A binder at this site on a bacterial phage head-tail adapter protein has to satisfy two kinds of chemistry at once. Aromatic and aliphatic groups, which favor being covered, lie beside acidic side chains, which are costly to take out of water without a polar partner.

Target sequence: MTECQIFLIHPGEKQTDDEKTPVFAQVYPIGRDEFQAAGVNGYKAENRFDVWAEEYDEQPELQFGKKRLTIYRTYGVRADGKIELYAAERVGNYGR

Starting binder, an 89-residue helical miniprotein: SNRALAHIVLMMAEARTEEDVEFALERLRNLFLKNVRRRAGSGGLEEKARILVRKARELLARVKRGEMSAEEFIRRIIEKQEELIRAAQ

Predicted complex (target, then binder):
Amino acid sequence: MTECQIFLIHPGEKQTDDEKTPVFAQVYPIGRDEFQAAGVNGYKAENRFDVWAEEYDEQPELQFGKKRLTIYRTYGVRADGKIELYAAERVGNYGR
Amino acid sequence: SNRALAHIVLMMAEARTEEDVEFALERLRNLFLKNVRRRAGSGGLEEKARILVRKARELLARVKRGEMSAEEFIRRIIEKQEELIRAAQ
Repeated sequence: MTECQIFLIHPGEKQTDDEKTPVFAQVYPIGRDEFQAAGVNGYKAENRFDVWAEEYDEQPELQFGKKRLTIYRTYGVRADGKIELYAAERVGNYGR
Repeated sequence: SNRALAHIVLMMAEARTEEDVEFALERLRNLFLKNVRRRAGSGGLEEKARILVRKARELLARVKRGEMSAEEFIRRIIEKQEELIRAAQ
């Protein structure tokens, strides 16, 4: 388990219009079943991001270091107040 | 509940760099704006957010000087947020 600073992103019409929201995330690797399921839907997923649900506002993307990822699935809210964000780079063209 | 708010304030109190303080303050601003948007739509939301951030900076200085505990810091920020939310209704 690794804690890090990430940014949740509401994309704007231009990149300069993106709304970036800094949050703390606990970062975990995903399991084989999730990796395969994400791949069927055109994503190469590696990590799950656990964030405070109160800070999540249905953003479709996040910034993890230099990577800009699509949040393709969420799970929560858990009893501890966290929501799990499953995010990955989209494989190939972006027309899903 | 106030779980995310308490975490933000604790991270701010424990921060060792200005960068980490600013990260925590931006989390605070965003959480406040989200909460106020959900409860009211009146103008002046950005001004109220600036007021909360300014208060947090003032209290953090006291915490760093050992004049206030982290627990009291959390309590004071919760109270200020509620005051500002009520003012927005």

The binder's first two helices face the target. Helix 1 lies against target F24, W52 and E54, while helix 2 runs past Q5, F7 and T21 through F24 and reaches the acidic pair E54 and E55. Each candidate is made from, and compared with, the best design so far, called the baseline. All structures and binding effects here come from computation, and none from experiment.

## Candidate 1

Q: What does I8K, in helix 1, do to the starting design?

A: Predicted affinity falls sharply. Binder I8 only grazes target E55, and a lysine might seem a good match for that acid, but the variant cannot be placed reliably on the target. The isoleucine may support the binder's own hydrophobic packing, where a charge would be costly. The baseline keeps I8.

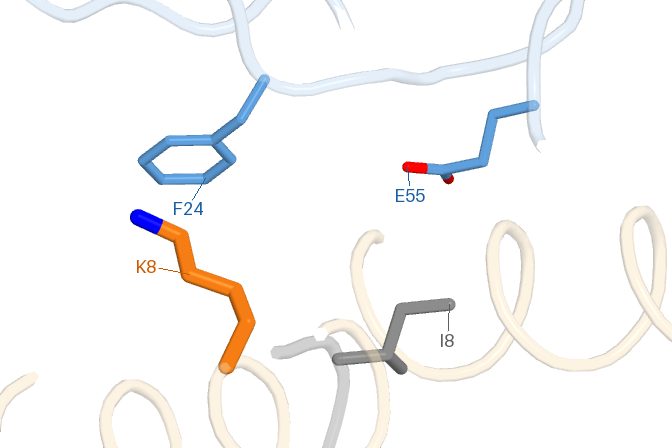
I8K is overlaid on the baseline pose, with the old side chain in gray, the new one in orange and target F24 and E55 in blue. The close-ups each come from a single predicted structure, whose polar contacts are dashed; the description keeps to bonds found in a majority of the models.

## Candidate 2

Q: How does A4I + F23I + R27Q, spanning helices 1 and 2, fare?

A: It is predicted to bind far more weakly and is dropped. In the baseline, binder A4 sits against target W52 and E54, F23 covers target Q5, F7 and P22 through F24, and R27 forms a salt bridge with target E55. No dependable binding mode emerges for the variant. Added bulk, a lost ring and a lost charge could each contribute.

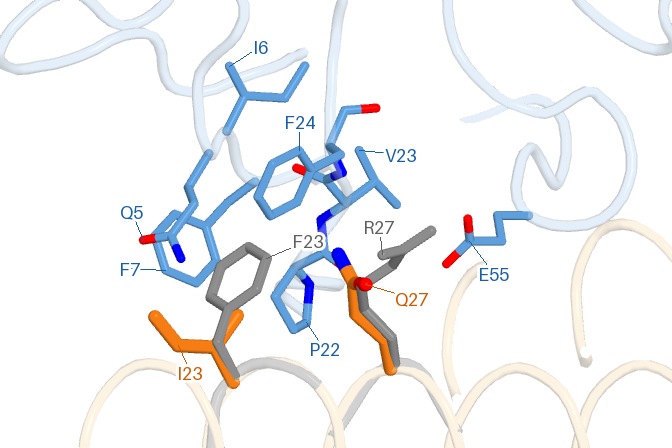
F23I and R27Q are overlaid on the baseline pose near target Q5, F7, P22, V23, F24 and E55.

## Candidate 3

Q: What follows from reversing a charge in helix 2 with E26R?

A: Predicted affinity is about unchanged. Both side chains rest against target P22, and the arginine adds a hydrogen bond to the backbone of target K20. An exposed hydrogen bond often just replaces one to water, which may be why it brings no clear gain. E26 stays.

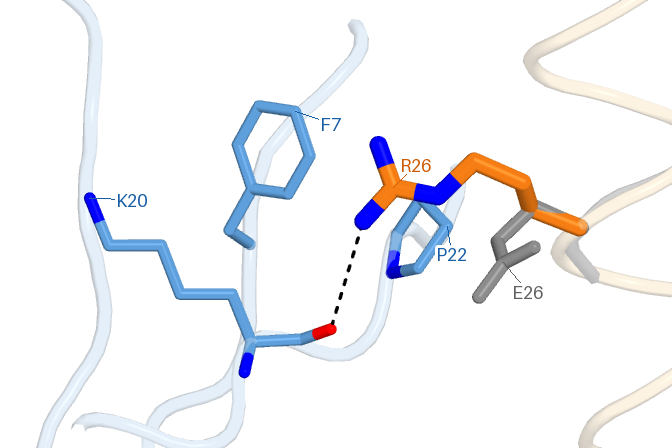
E26R is shown with target F7, K20 and P22.

## Candidate 4

Q: What happens with F23T + R27N + K34I, all in helix 2?

A: Predicted affinity falls steeply, and the baseline stands. The variant's placement is uncertain, so any explanation rests on the old contacts. Threonine offers much less surface to the patch around target F7 and F24, and asparagine cannot form a salt bridge with target E55. Isoleucine lacks the amine with which binder K34 donates a hydrogen bond to the backbone of target E54. These effects cannot be separated here.

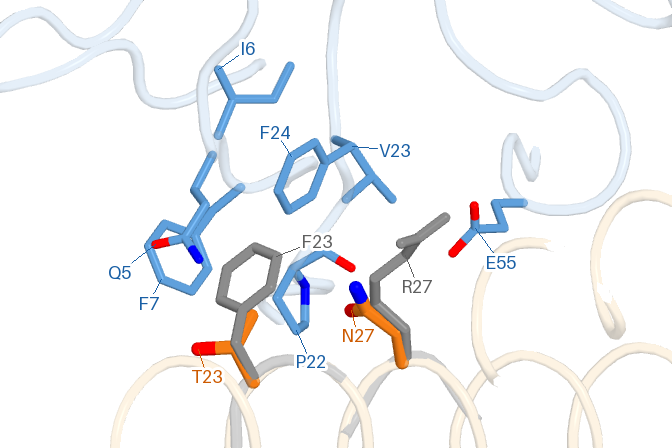
R27N and F23T are superimposed on the baseline pose beside target Q5, F7, P22, V23, F24 and E55.

## Candidate 5

Q: How does S1N + D20R + R27K, at the N-terminus and in helix 2, compare?

A: The variant is predicted to bind much more weakly and is set aside. In the baseline, binder S1 brushes target E54, D20 hydrogen-bonds to target Q5, and R27 lies along target P22 and V23 while pairing with E55. Lysine keeps the charge but lacks arginine's reach and flat guanidinium group. That may matter, but with no trustworthy complex and two accompanying substitutions, the cause remains open.

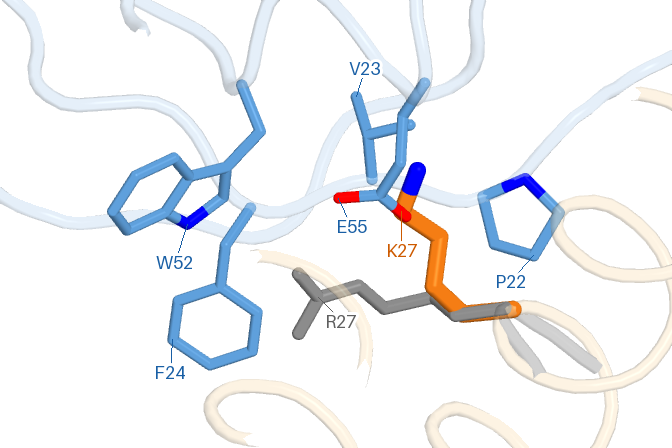
R27K is laid over the baseline pose with target P22, V23, F24, W52 and E55.

## Candidate 6

Q: What is the effect of A24N, a larger, polar side chain in helix 2?

A: Predicted affinity rises. Binder A24 has no consistent contact with the target, whereas N24 lightly touches target F24. Elsewhere, binder H7 gains a hydrogen bond to target E3. Since the direct contact is so small, the benefit may come from a subtle change in how the helices sit. A24N enters the baseline.

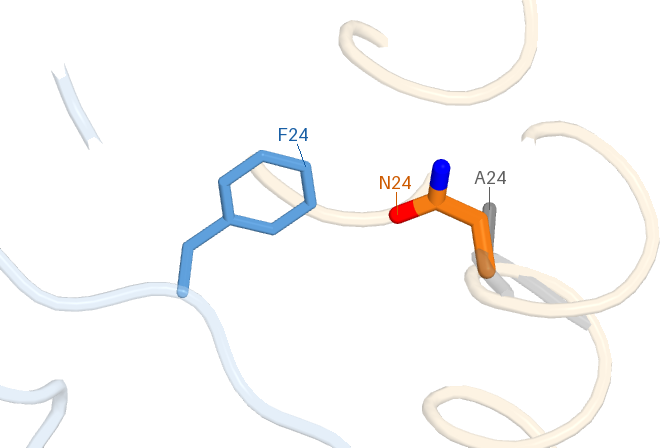
A24N is shown beside target F24.

## Candidate 7

Q: Does removing a charge from helix 2 with D20N change anything?

A: Predicted affinity holds about level. Asparagine has nearly the shape of aspartate and keeps the hydrogen bond to target Q5, suggesting that this neutral partner does not need a charge opposite it. The baseline retains D20.

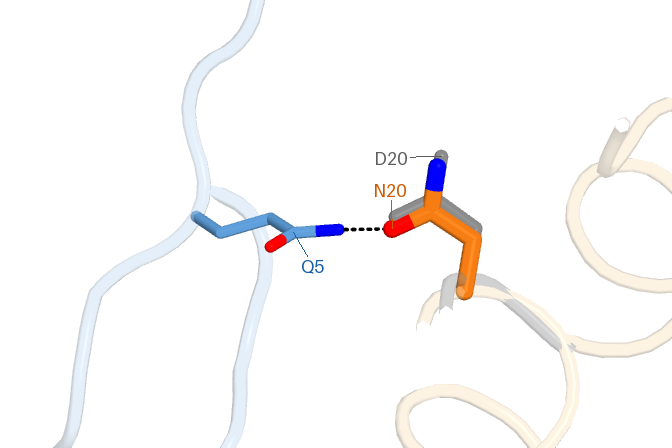
D20N appears with target Q5.

## Candidate 8

Q: What comes of R3K + R27G + L31Y, across helices 1 and 2?

A: There is a large fall in predicted affinity, and none of the three is kept. In the baseline, binder R3 lies against target W52 and hydrogen-bonds to the backbone of A79 and D80, a combination lysine may reproduce poorly. Glycine removes the side chain that pairs with target E55 and can loosen a helix, while tyrosine adds bulk beside target E54. The variant has no well-defined position on the target, and any of these could be responsible.

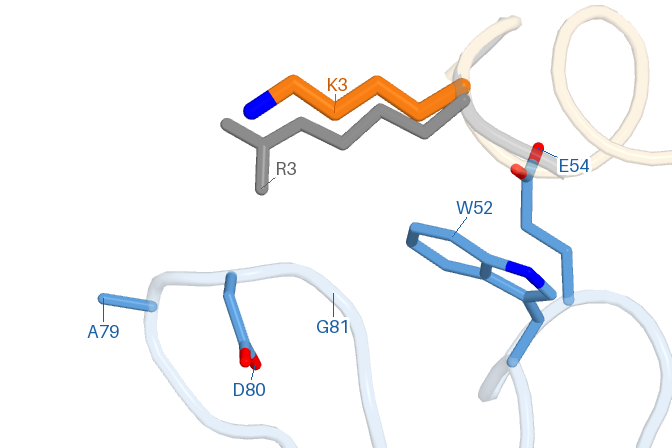
R3K is overlaid on the baseline pose among target W52, E54, A79, D80 and G81.

## Candidate 9

Q: What does R27Y do on its own?

A: The binder is predicted to bind far more weakly. Baseline R27 stretches over target P22, V23 and F24 and ends in the salt bridge to E55. Tyrosine offers nonpolar surface and a hydroxyl but no positive charge, and no reliable complex results. Changing this position alone is enough for a large loss, plausibly through both shape and charge. R27 remains.

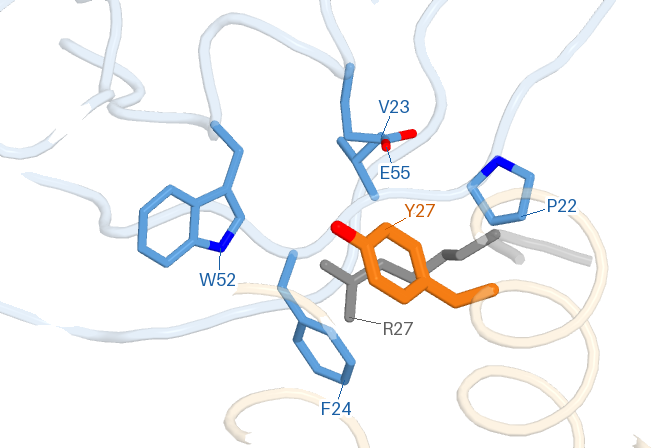
R27Y is shown with target P22, V23, F24, W52 and E55.

## Candidate 10

Q: How does the design respond to K48A + M68L + R76Q, in helix 3, a loop and helix 4, respectively?

A: It is predicted to bind more tightly, and all three substitutions are carried forward. None of these positions makes lasting contact with the target before or after, so the contacts do not explain the gain. An effect on the binder's fold or overall charge is possible, but no single substitution can take the credit.

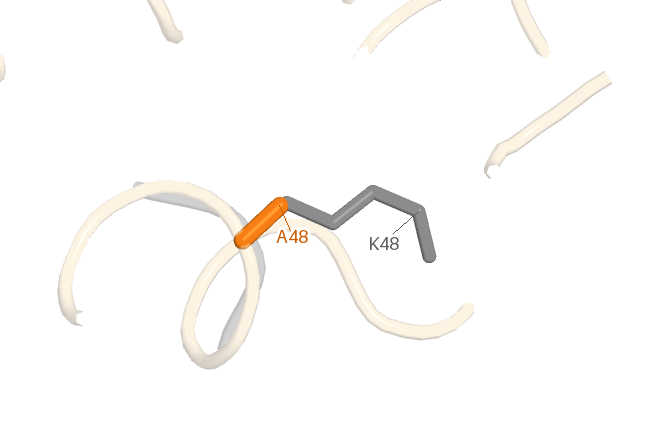
K48A is shown with no target residue near enough to draw.

## Candidate 11

Q: Where does R3Y + M11L + R27P, in helices 1 and 2, leave the design?

A: Predicted affinity falls a long way, so the baseline is unchanged. Tyrosine probably cannot reproduce the bonds from binder R3 to the backbone of target A79 and D80, and leucine reshapes the side chain that meets target F24. Proline gives up the salt bridge to target E55 and tends to kink a helix. The variant finds no convincing fit, and each substitution's share is unknown.

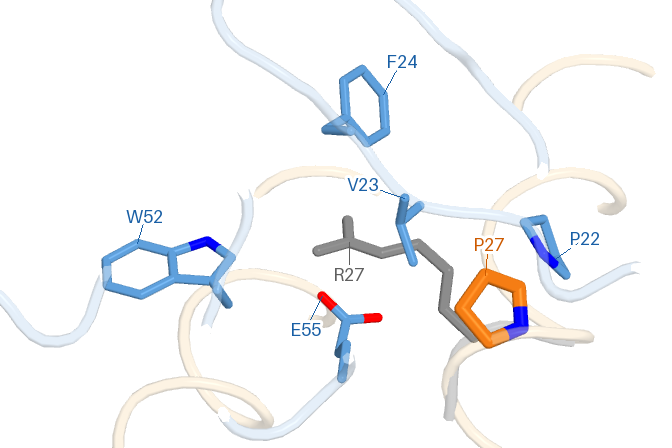
R27P is superimposed on the baseline pose near target P22, V23, F24, W52 and E55.

## Candidate 12

Q: What is the result of H7R, in helix 1?

A: Predicted affinity falls. Binder H7 hydrogen-bonds to target E3 and nestles against F24 and W52. Arginine forms a salt bridge with E3 and still meets W52, but loses F24. Binder R3 also loses its hydrogen bond to the backbone of target D80, and binder K34 its contact with target D57. The new charge pair apparently does not make up for the fit of the compact ring, and H7 stays.

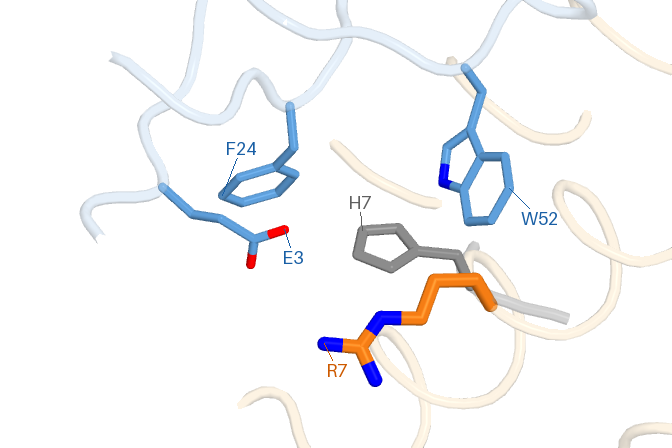
H7R appears with target E3, F24 and W52.

## Candidate 13

Q: What happens when L45A shortens a side chain in helix 3?

A: Predicted affinity rises, and L45A joins the baseline. Neither leucine nor alanine here engages the target consistently, so the contacts offer no explanation. Alanine suits helices well, and an indirect effect on the binder's structure is one possibility.

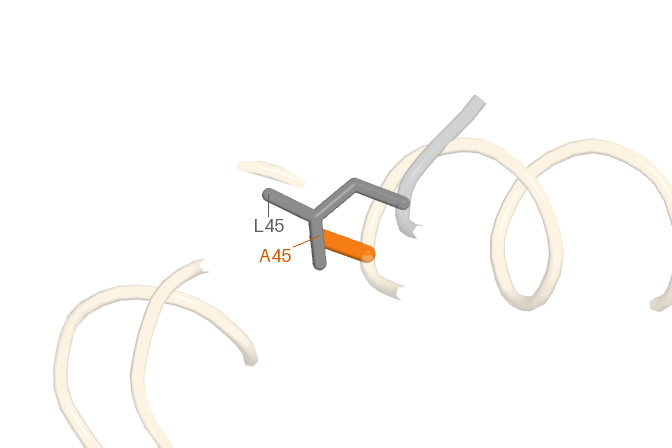
L45A is shown without target residues, none being close enough to draw.

## Candidate 14

Q: How does A4R, near the start of helix 1, perform?

A: It is predicted to bind much more weakly. Binder A4 tucks its methyl group against target W52 and E54. Arginine could in principle stack on the tryptophan or pair with the glutamate, yet the variant cannot be positioned with any certainty. The likely reason is too little room for a long side chain. A4 is retained.

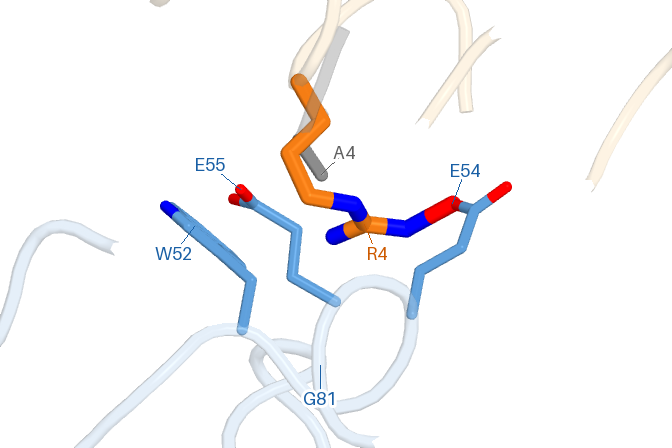
A4R is shown among target W52, E54, E55 and G81.

## Candidate 15

Q: What does L31S, a small polar replacement in helix 2, bring?

A: Predicted affinity scarcely moves. Binder L31 leans on target E54, and serine gives up that contact. A leucine against a charged, probably exposed side chain seems to contribute little, so a contact need not be important just because it is present. The baseline keeps L31.

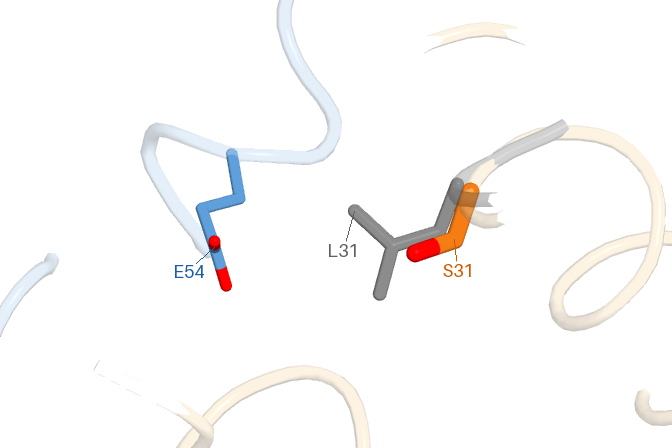
L31S appears beside target E54.

## Candidate 16

Q: What follows when R27A trims this helix 2 side chain to a methyl group?

A: Predicted affinity falls sharply, and the substitution is not kept. Alanine only skims target P22 and E55, losing the salt bridge and the contacts with V23 and F24. Binder N24 settles more closely against target F24, while binder R3 loses its hydrogen bond to the backbone of target A79. Since alanine favors helices and is unlikely to clash, the loss probably reflects what arginine itself supplies.

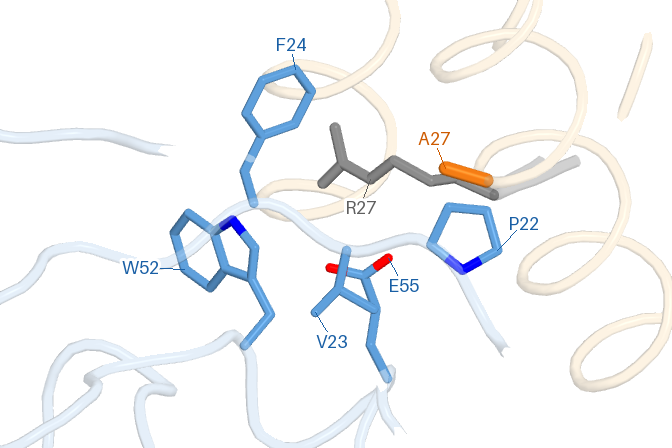
R27A is shown with target P22, V23, F24, W52 and E55.

## What this target wants

The best design overall is candidate 13, which carries A24N + L45A + K48A + M68L + R76Q. It is predicted to bind far more tightly than the starting design, and its interface is modelled with confidence.

Final sequence: SNRALAHIVLMMAEARTEEDVEFNLERLRNLFLKNVRRRAGSGGAEEAARILVRKARELLARVKRGELSAEEFIRQIIEKQEELIRAAQ

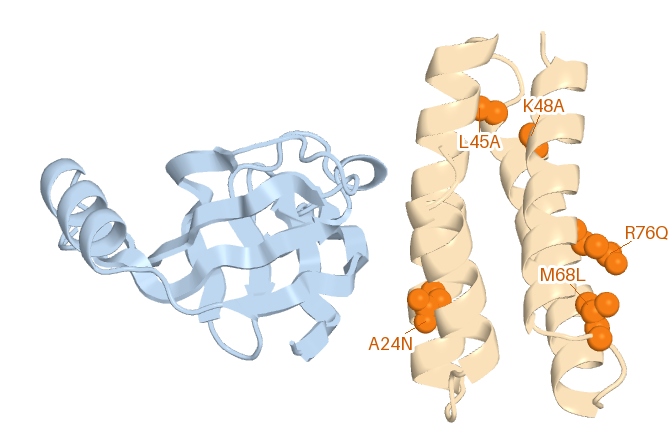
The whole final complex has the target in pale blue, the binder in pale orange and the side chains that differ from the start as orange spheres.

The predictions most clearly favor arginine at binder position 27, where it covers target P22 through F24 and pairs with E55. On helix 1, they favor a small side chain at position 4, against target W52 and E54, and histidine over arginine at position 7, between target E3, F24 and W52. Binder F23 supplies a ring for the patch around target F7 and F24, and binder R3 donates hydrogen bonds to the backbone of target A79 and D80. Both look worth keeping, although they are only ever changed together with R27, as are binder M11 and K34.

Binder positions 20, 26 and 31 tolerate asparagine, arginine and serine, respectively. The gains in predicted affinity come from asparagine at position 24, on the fringe of the interface, and from substitutions away from the target. The predictions argue against replacing R27, crowding position 4 or putting lysine at position 8, and against adding a positive charge simply because a target acid is nearby.